Engineer: How does a nanobody grip a surface where greasy side chains lie among charged groups and exposed backbone? The target is bifunctional protein fold 4, chloroplastic, from asterids, possibly just one domain of it.

Target sequence: MKESTGIVPGLDSSEQEVLEYISRFNDDPSVNGILVQLPLPSHMNEQNILNAVCIEKDVDGFNPLNIGRLAMRDREPLFVPCTPKGCIELLHRYGVPIKGKRAVVIGRSNIVGMPAALLLQREDATVSIVHSRTNNPEEITREADIVISAVGQPNMVRGSWIKPGAVVIDVGINPVEDANSPRGYRLVGDVCYEEASKIASAITPVPGGVGPMTIAMLLSNTLAAAKRANNFE

Starting nanobody: QVQLVETGGGLVQPGGSLKLSCAASGSFYRILVMGWYRQAPGKQRELVATMFSNNSTHSEDSVKGRFTISRDNAKNTVYLQMNSLKPEDTAVYYCNALFSGFFLVDYWGQGTQVTVSS

Co-folded model of the target and the binder:
């Protein structure tokens, strides 16, 4: 099986040069998947570059058609973005029921929050999307059986936000100063683990929770792309 | 591919100053933290200073008050202003950045030599 190909645009590349590489990889039958490293240099239009990747090779699942299929009933995306896919897989692996549950996704980014909300609703959860403009986010979150946090703010979600027995998936990775660390910092999540772990029935740690699952989902998407190429699907 | 390029090293007299610069080129993910490390001859690499994404900083005790880390967000560049330099500061200075991409990835620069001697 052929493997995915990454594109790492440099500061000295033109947008047209990157588009030409993408076009050649789209047409190359030995290339099963295309990754474009983000963020792009400021002289390049990210939407132009990402939209140029044909949907059959978009192993990150960021093509609007993939996201659109994810949002629609009875439509299947070719790929699901890796981090939110990993969040759902963690729920499955730990036997967390989703159907009929109240879920809150904190954060509405195109790469994590929104796809995570769509995946939860596809599994029959009732989903609220909480964000920086939400009034009283603690009150909304406290009603949830499932919380996925992806905001990038250290220890923002306190134990008081968590319904007793809820399951918490913490996507955030936030460096905080730690004079006792050899690097001068340690990594923490969006959720205050000390407080929330006393209330939740399960909580993913940071580091060591969502990250390894994201890697597994990238490998899974790459394999799916190769299988489709060989089966003409 | 990501490159970290250090500049600004050189030979300076005790008590002098240097400003090191580290520019990240080809960056493609969020930079979570950047920092400066140094390695003197025959010694292990040690942390000097760290710049967090929220602009807070950390400096090691041996350089507090003498070295200041700062950054230019528009250029993806971090600086180390080194004042009141001592012979003990002689080392290769390395820039490091932790990126949030598909993986958490450390990148290291090639290093720049700082020599403090009369």
């Amino acid at each position: 099986m052929k493997e995915s190909t990454g594109i790492v645009p440099g500061l000295d590349s033109s947008e047209q040069e990157v588009l030409e590489y993408i076009s050649r990889f789209n047409d190359d039958p030995s290339v099963n998947g295309i990754l474009v490293q983000l963020p792009l240099p400021s002289h390049m239009n990210e939407q132009n570059i990402l939209n140029a990747v044909c949907i059959e090779k978009d192993v990150d699942g960021f093509n609007p058609l993939n996201i659109g299929r994810l949002a629609m009933r009875d439509r299947e995306p070719l790929f699901v973005p890796c981090t939110p896919k990993g969040c759902i897989e963690l729920l499955h692996r730990y036997g967390v029921p989703i159907k009929g549950k109240r879920a809150v996704v904190i954060g509405r980014s195109n790469i994590v929050g929104m796809p995570a909300a769509l995946l939860l609703q596809r599994e029959d959860a009732t989903v609220s999307i909480v964000h920086s403009r939400t009034n009283n986010p603690e009150e909304i979150t406290r009603e949830a059986d499932i919380v996925i946090s992806a905001v990038g703010q250290p220890n923002m979600v306190r134990g008081s936000w968590i319904k007793p027995g809820a399951v918490v998936i913490d996507v955030g990775i936030n460096p905080v100063e730690d004079a006792n660390s050899p690097r001068g910092y340690r990594l923490v999540g969006d959720v205050c683990y000390e407080e929330a772990s006393k209330i939740a029935s399960a909580i993913t740690p940071v580091p060591g929770g969502v990250g390894p699952m994201t890697i597994a989902m990238l490998l899974s998407n790459t394999l799916a792309a190769a299988k489709r190429a060989n089966n003409f699907e | 591919q990501v490159q970290l390029v250090e500049t600004g090293g050189g030979l300076v007299q005790p008590g002098g100053s240097l400003k090191l610069s580290c520019a990240a080129s080809g960056s493609f993910y969020r930079i979570l933290v950047m920092g400066w490390y140094r390695q003197a001859p025959g010694k292990q690499r040690e942390l000097v200073a760290t710049m967090f994404s929220n602009n807070s900083t950390h400096s090691e005790d041996s350089v507090k008050g003498r070295f200041t880390i700062s950054r230019d967000n528009a250029k993806n560049t971090v600086y180390l202003q080194m004042n009141s330099l001592k012979p003990e500061d002689t080392a290769v200075y390395y820039c490091n950045a932790l990126f949030s991409g598909f993986f958490l990835v450390d990148y290291w620069g090639q290093g720049t030599q700082v020599t403090v001697s009369s």

Analyst: It has to cover nonpolar surface without stranding polar groups away from water. All structures and binding outcomes here come from a model, and none is a measurement. Numbering runs sequentially along each chain, not by an antibody scheme.

At the start, the binder's CDR1 touches target V8, Q37, P175 and Y185, while CDR2 lies along P175 to A179. CDR3 reaches target L35, D60, I173, L187, I215 and L218. Binder Y37, N96 and D106 make polar contacts with target R183.

Engineer: The first design changes L to V at position 32 in CDR1 and F to Y at position 52 in CDR2. What happens?

Analyst: Predicted affinity decreases. Binder L32 originally rests on target P175, and F52 on P175, V176, E177 and Y185. The mutant has no reliable pose, so I cannot describe new contacts or separate the two mutations. The starting design remains the incumbent, the best so far.

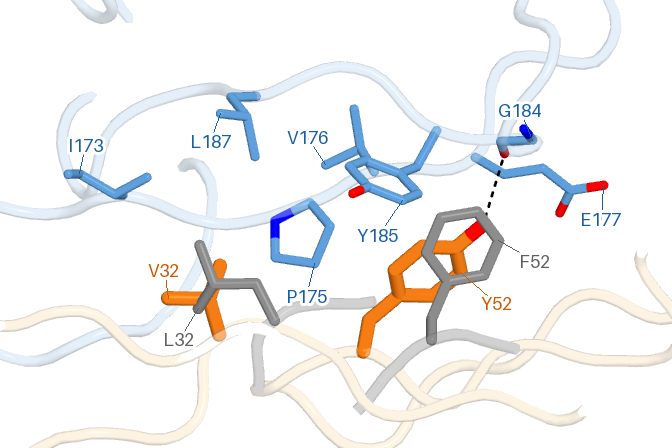
The L32V and F52Y mutations near target P175, V176, E177 and Y185, with old side chains gray, new ones orange and target residues blue. Throughout, dashed lines are the polar contacts of just the one model drawn; a bond that most other predictions lack is treated as absent in the text.

Engineer: What about L to I at position 98, in CDR3?

Analyst: It is predicted to bind worse, so leucine stays. L98 lies against target Y185 and L187. Isoleucine branches closer to the backbone and may fit poorly there, but its pose is too uncertain to confirm that.

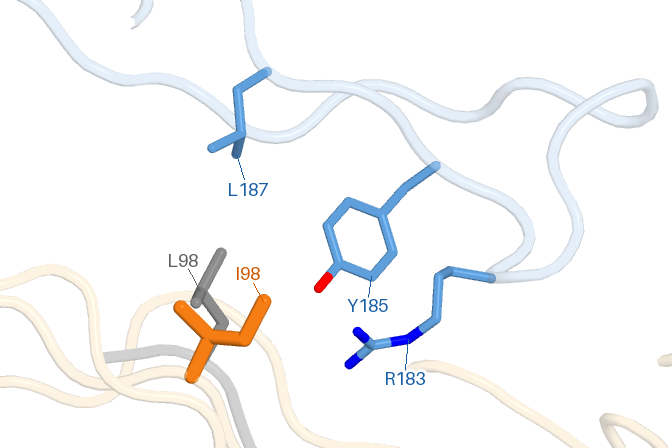
The L98I mutation beside target R183, Y185 and L187.

Engineer: And S to Y at position 100, in the same loop?

Analyst: Predicted affinity is essentially unchanged. Serine has no consistent partner, whereas tyrosine reaches target I173. Meanwhile binder F28 leaves target V8 and Q37, and binder Y29 trades Q37 for P39. Gains and losses may cancel, and the mutation is not kept.

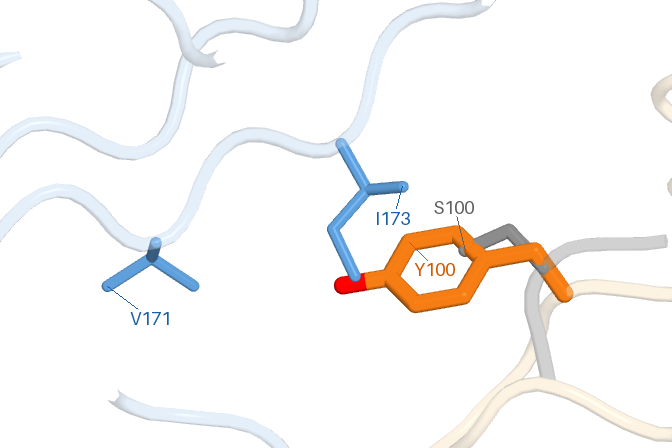
The S100Y mutation with target V171 and I173.

Engineer: How does F to R at position 102, also in CDR3, fare?

Analyst: Predicted affinity increases greatly, making this the incumbent. Phenylalanine sits against target L35, D60 and L218. Arginine gives up L218 but keeps the others, adding a salt bridge to D60 and a hydrogen bond to the backbone of target V36. Its charged tip probably satisfies polar groups that the ring could only cover. Elsewhere, binder Y29 gains target P39, and binder F28 loses V8 and Q37.

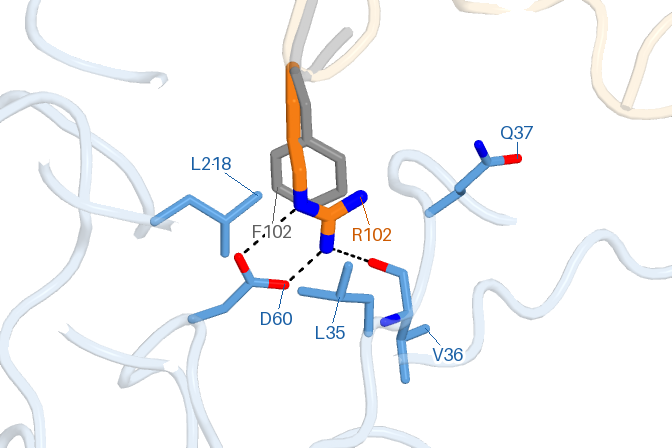
The F102R mutation among target L35, V36, Q37, D60 and L218.

Engineer: With R102 in place, what does V to N at position 33 in CDR1 do?

Analyst: The design is predicted to bind about as well as the incumbent. Both side chains touch target P175 and Y185, suggesting that a small polar residue is tolerated. The pose moves, bringing binder H58 onto target G184 and binder Y29 off P39. Valine stays.

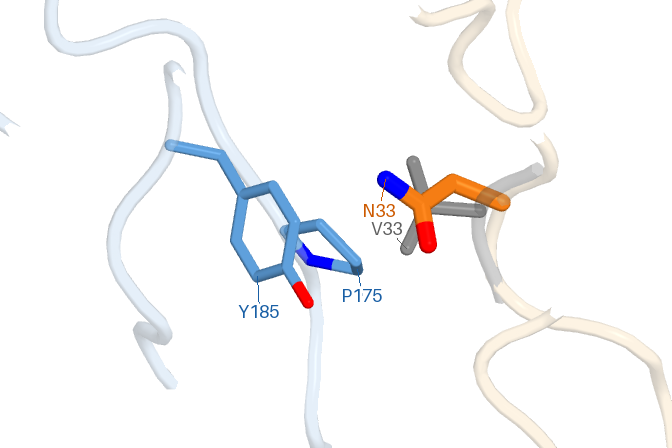
The V33N mutation by target P175 and Y185, with the old binder overlaid on the new pose.

Engineer: Suppose we change R to M at position 102.

Analyst: Predicted affinity decreases, and arginine is retained. Methionine touches target D60 and F62, but loses the L35 contact, the salt bridge and the bond to V36. A long, flexible chain without the charged tip seems insufficient.

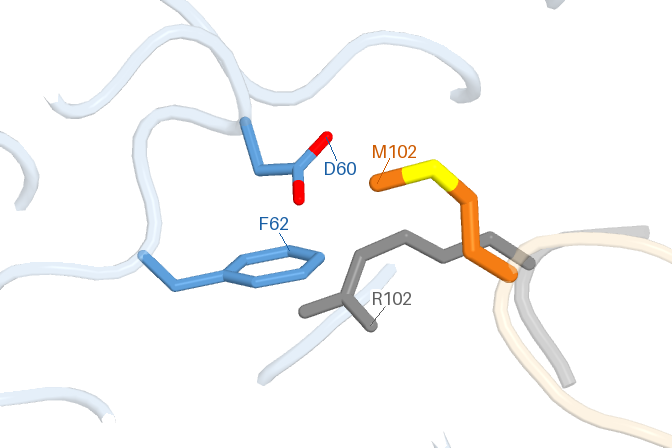
The R102M mutation near target D60 and F62, with the old binder overlaid on the new pose.

Engineer: What follows from F to Y at position 99, in CDR3?

Analyst: This design is predicted to bind better and becomes the incumbent. F99 has no stable target contact, while Y99 rests on target P39, and aromatic rings often pair well with proline. The pose also shifts. Binder Y29 leaves P39 as framework Q3 meets it, and framework S25 touches target P41 and hydrogen-bonds to the backbone of L40. The benefit may come from this wider rearrangement, since no bond from the new hydroxyl is evident.

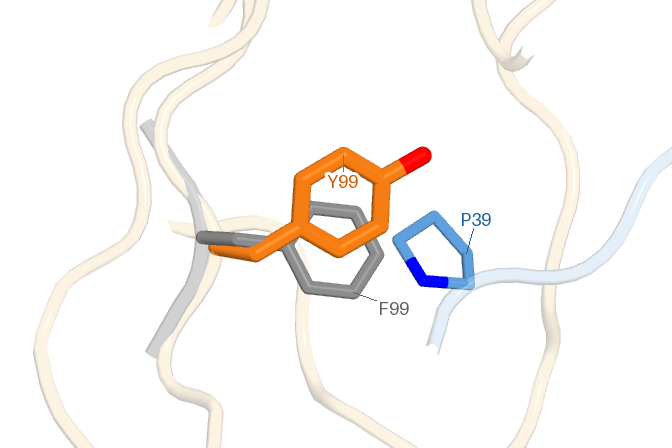
The F99Y mutation at target P39, with the old binder overlaid on the new pose.

Engineer: Now carrying Y99 and R102, what about R to K at position 30, in CDR1?

Analyst: Predicted affinity holds roughly steady, so the incumbent stands. Arginine only grazes target G152, I173 and N174, and lysine just brushes G152. Preserving the charge at such a marginal contact plausibly changes little.

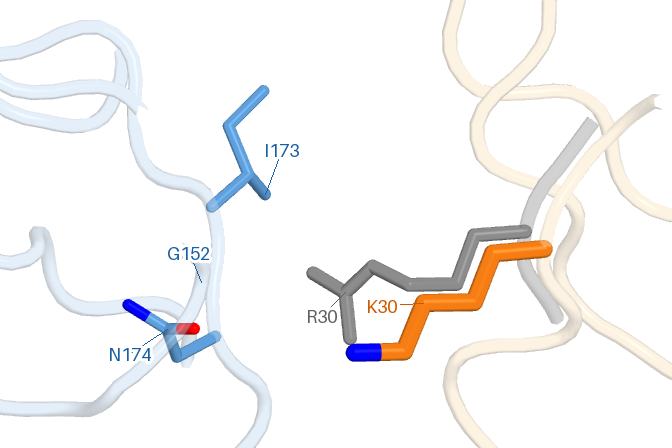
The R30K mutation near target G152, I173 and N174.

Engineer: And T to R at position 57, in CDR2?

Analyst: That is predicted to bind worse, and threonine stays. Either residue only skims target E177, with no salt bridge from arginine. Farther away, binder Q3 loses target P39, and binder Y107 loses a hydrogen bond to Q37. The local contacts don't explain these losses.

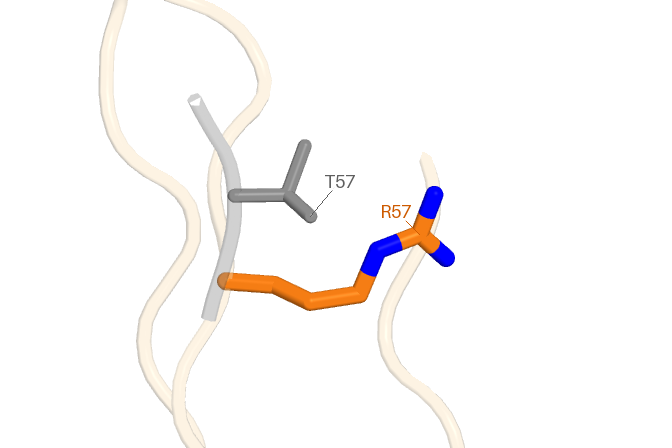
The T57R mutation, with no target residue near enough to be drawn.

Engineer: Take Y to N at position 29 in CDR1, together with L to F at position 104 in CDR3.

Analyst: Predicted affinity decreases sharply, and neither is kept. In the incumbent, Y29 lies against target L38 and F62, whereas asparagine finds no lasting partner. Position 104 touches target I173 with either side chain. Binder Q3 and S25 lose their hold on target P39 to P41, although binder V2 and R30 gain P39 and S25 gains L11. Removing the tyrosine ring is a plausible cause, but the larger F104 could also contribute.

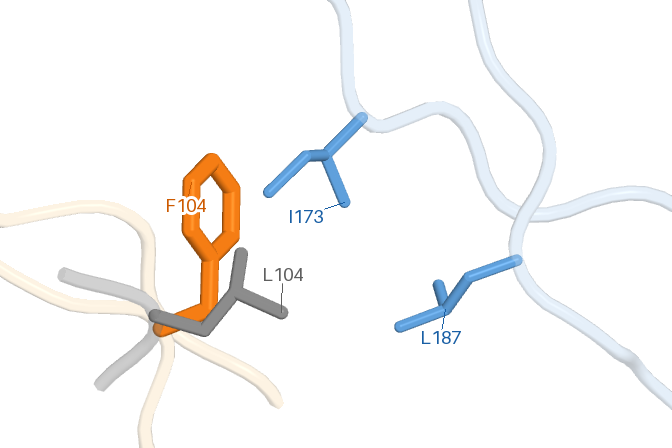
The L104F mutation of this pair, beside target I173 and L187.

Engineer: How about Y to R at position 29 with L to A at position 32, both in CDR1?

Analyst: The pair is predicted to bind worse, leaving the incumbent in place. Arginine loses tyrosine's contacts with target L38 and F62, while alanine still touches P175. The Q3 and S25 contacts with target P39 to P41 again disappear. Binder R30 gains a salt bridge to target E46, S25 meets L11, and F103 meets T214, apparently without compensating. Both replacements of Y29 suggest that its ring matters, but neither is tested alone.

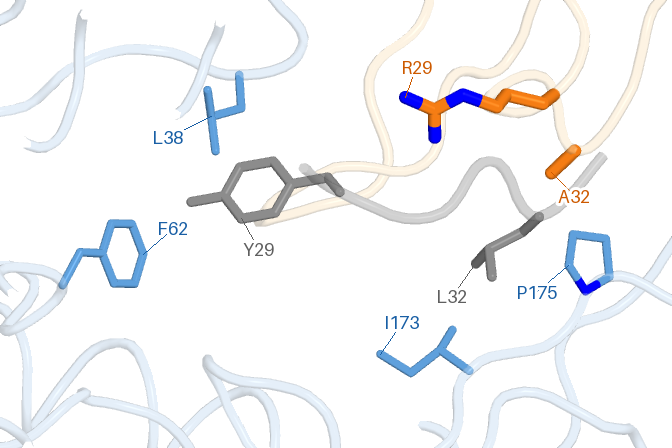
The Y29R and L32A mutations with target L38, F62, I173 and P175.

Engineer: What does R to L at position 102 give?

Analyst: Predicted affinity decreases, so arginine remains. Leucine lies against the target's helical residues T214 and L218, abandoning L35, V36 and D60. Binder S27 also loses its backbone hydrogen bond to target E46, and binder F28 leaves L38. Nonpolar contact seems a poor substitute for arginine's polar bonds.

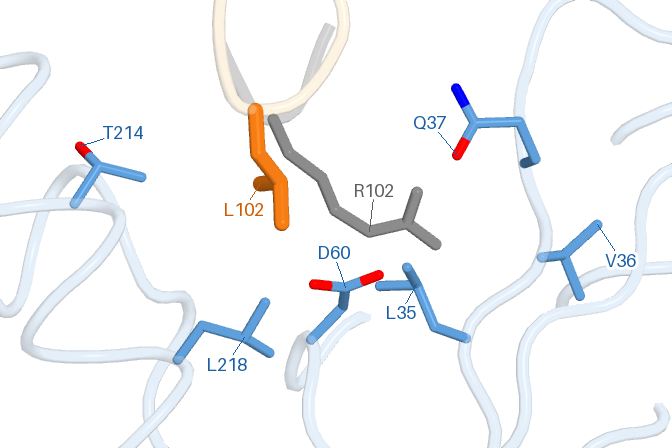
The R102L mutation among target L35, V36, D60, T214 and L218.

Engineer: And R to H at position 102?

Analyst: Histidine is predicted to bind worse and is not adopted. It hydrogen-bonds to target D60 and touches L218, but lacks the salt bridge and the V36 bond. The pose moves, and binder Q3 and S25 come away from target P39 to P41. Being shorter and usually neutral, histidine probably cannot engage both polar partners.

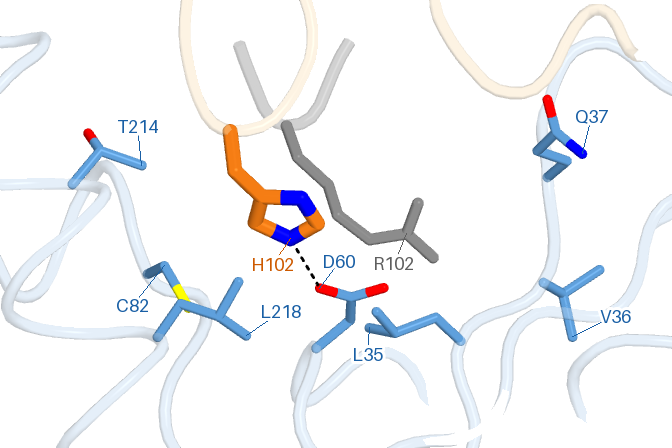
The R102H mutation among target L35, V36, D60 and L218.

Engineer: What about R to K at position 30 in CDR1, combined with F to I at position 52 in CDR2?

Analyst: Predicted affinity increases, and both mutations join the incumbent. K30 again only brushes target G152. I52 keeps phenylalanine's contacts with target P175, V176 and Y185 but drops E177. Binder H58 gives up E177, hydrogen bond included, and gains G184. Binder Y37 stops lying against target R183 but keeps its hydrogen bond.

Lysine alone makes little difference on the same incumbent, so isoleucine is the likely contributor. Its compact shape may suit this nonpolar patch, though the contacts do not prove that.

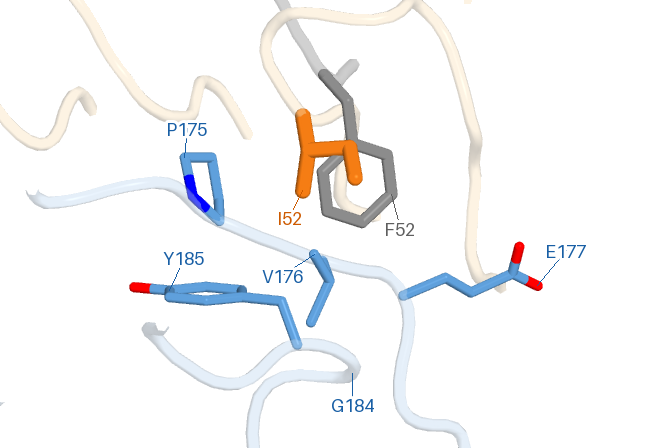
The F52I mutation of this pair, by target P175, V176, E177, G184 and Y185.

Engineer: Which design is best overall?

Analyst: That last one, carrying R30K, F52I, F99Y and F102R. It is predicted to bind far better than the start, with a confidently modelled interface.

Final sequence: QVQLVETGGGLVQPGGSLKLSCAASGSFYKILVMGWYRQAPGKQRELVATMISNNSTHSEDSVKGRFTISRDNAKNTVYLQMNSLKPEDTAVYYCNALYSGRFLVDYWGQGTQVTVSS

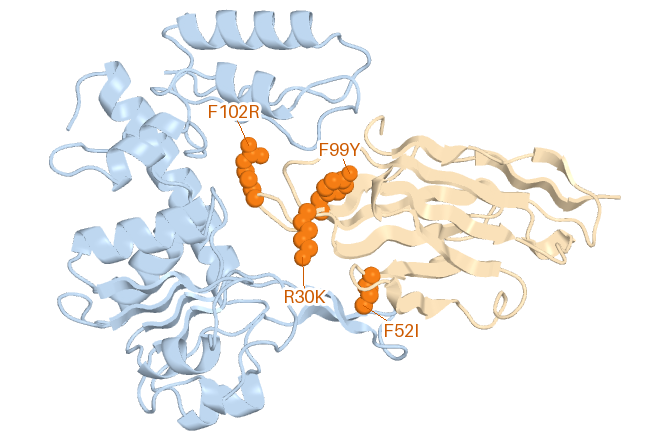
The whole final complex, with the target pale blue, the binder pale orange and side chains that differ from the start as orange spheres.

Engineer: So what does this target want from a binder?

Analyst: The predictions most clearly favor arginine at binder position 102, engaging target D60 and the V36 backbone. They also favor tyrosine at 99 against target P39, leucine at 98 against Y185, and probably isoleucine at 52 against P175, V176 and Y185.

The modelled interface also uses binder F28 and Y29 as aromatic cover for target L38, with S25 and Y107 bonding to nearby target backbone. Binder F103 and L104 cover target I215 and I173, while Y37, N96 and D106 hold target R183. These are features of the pose, not individually tested requirements.

The substitutions tried at binder positions 30, 33 and 100 are tolerated. The predictions argue against phenylalanine, methionine, leucine or histidine at 102, isoleucine at 98, arginine at 57 and, less certainly, giving up the ring at 29.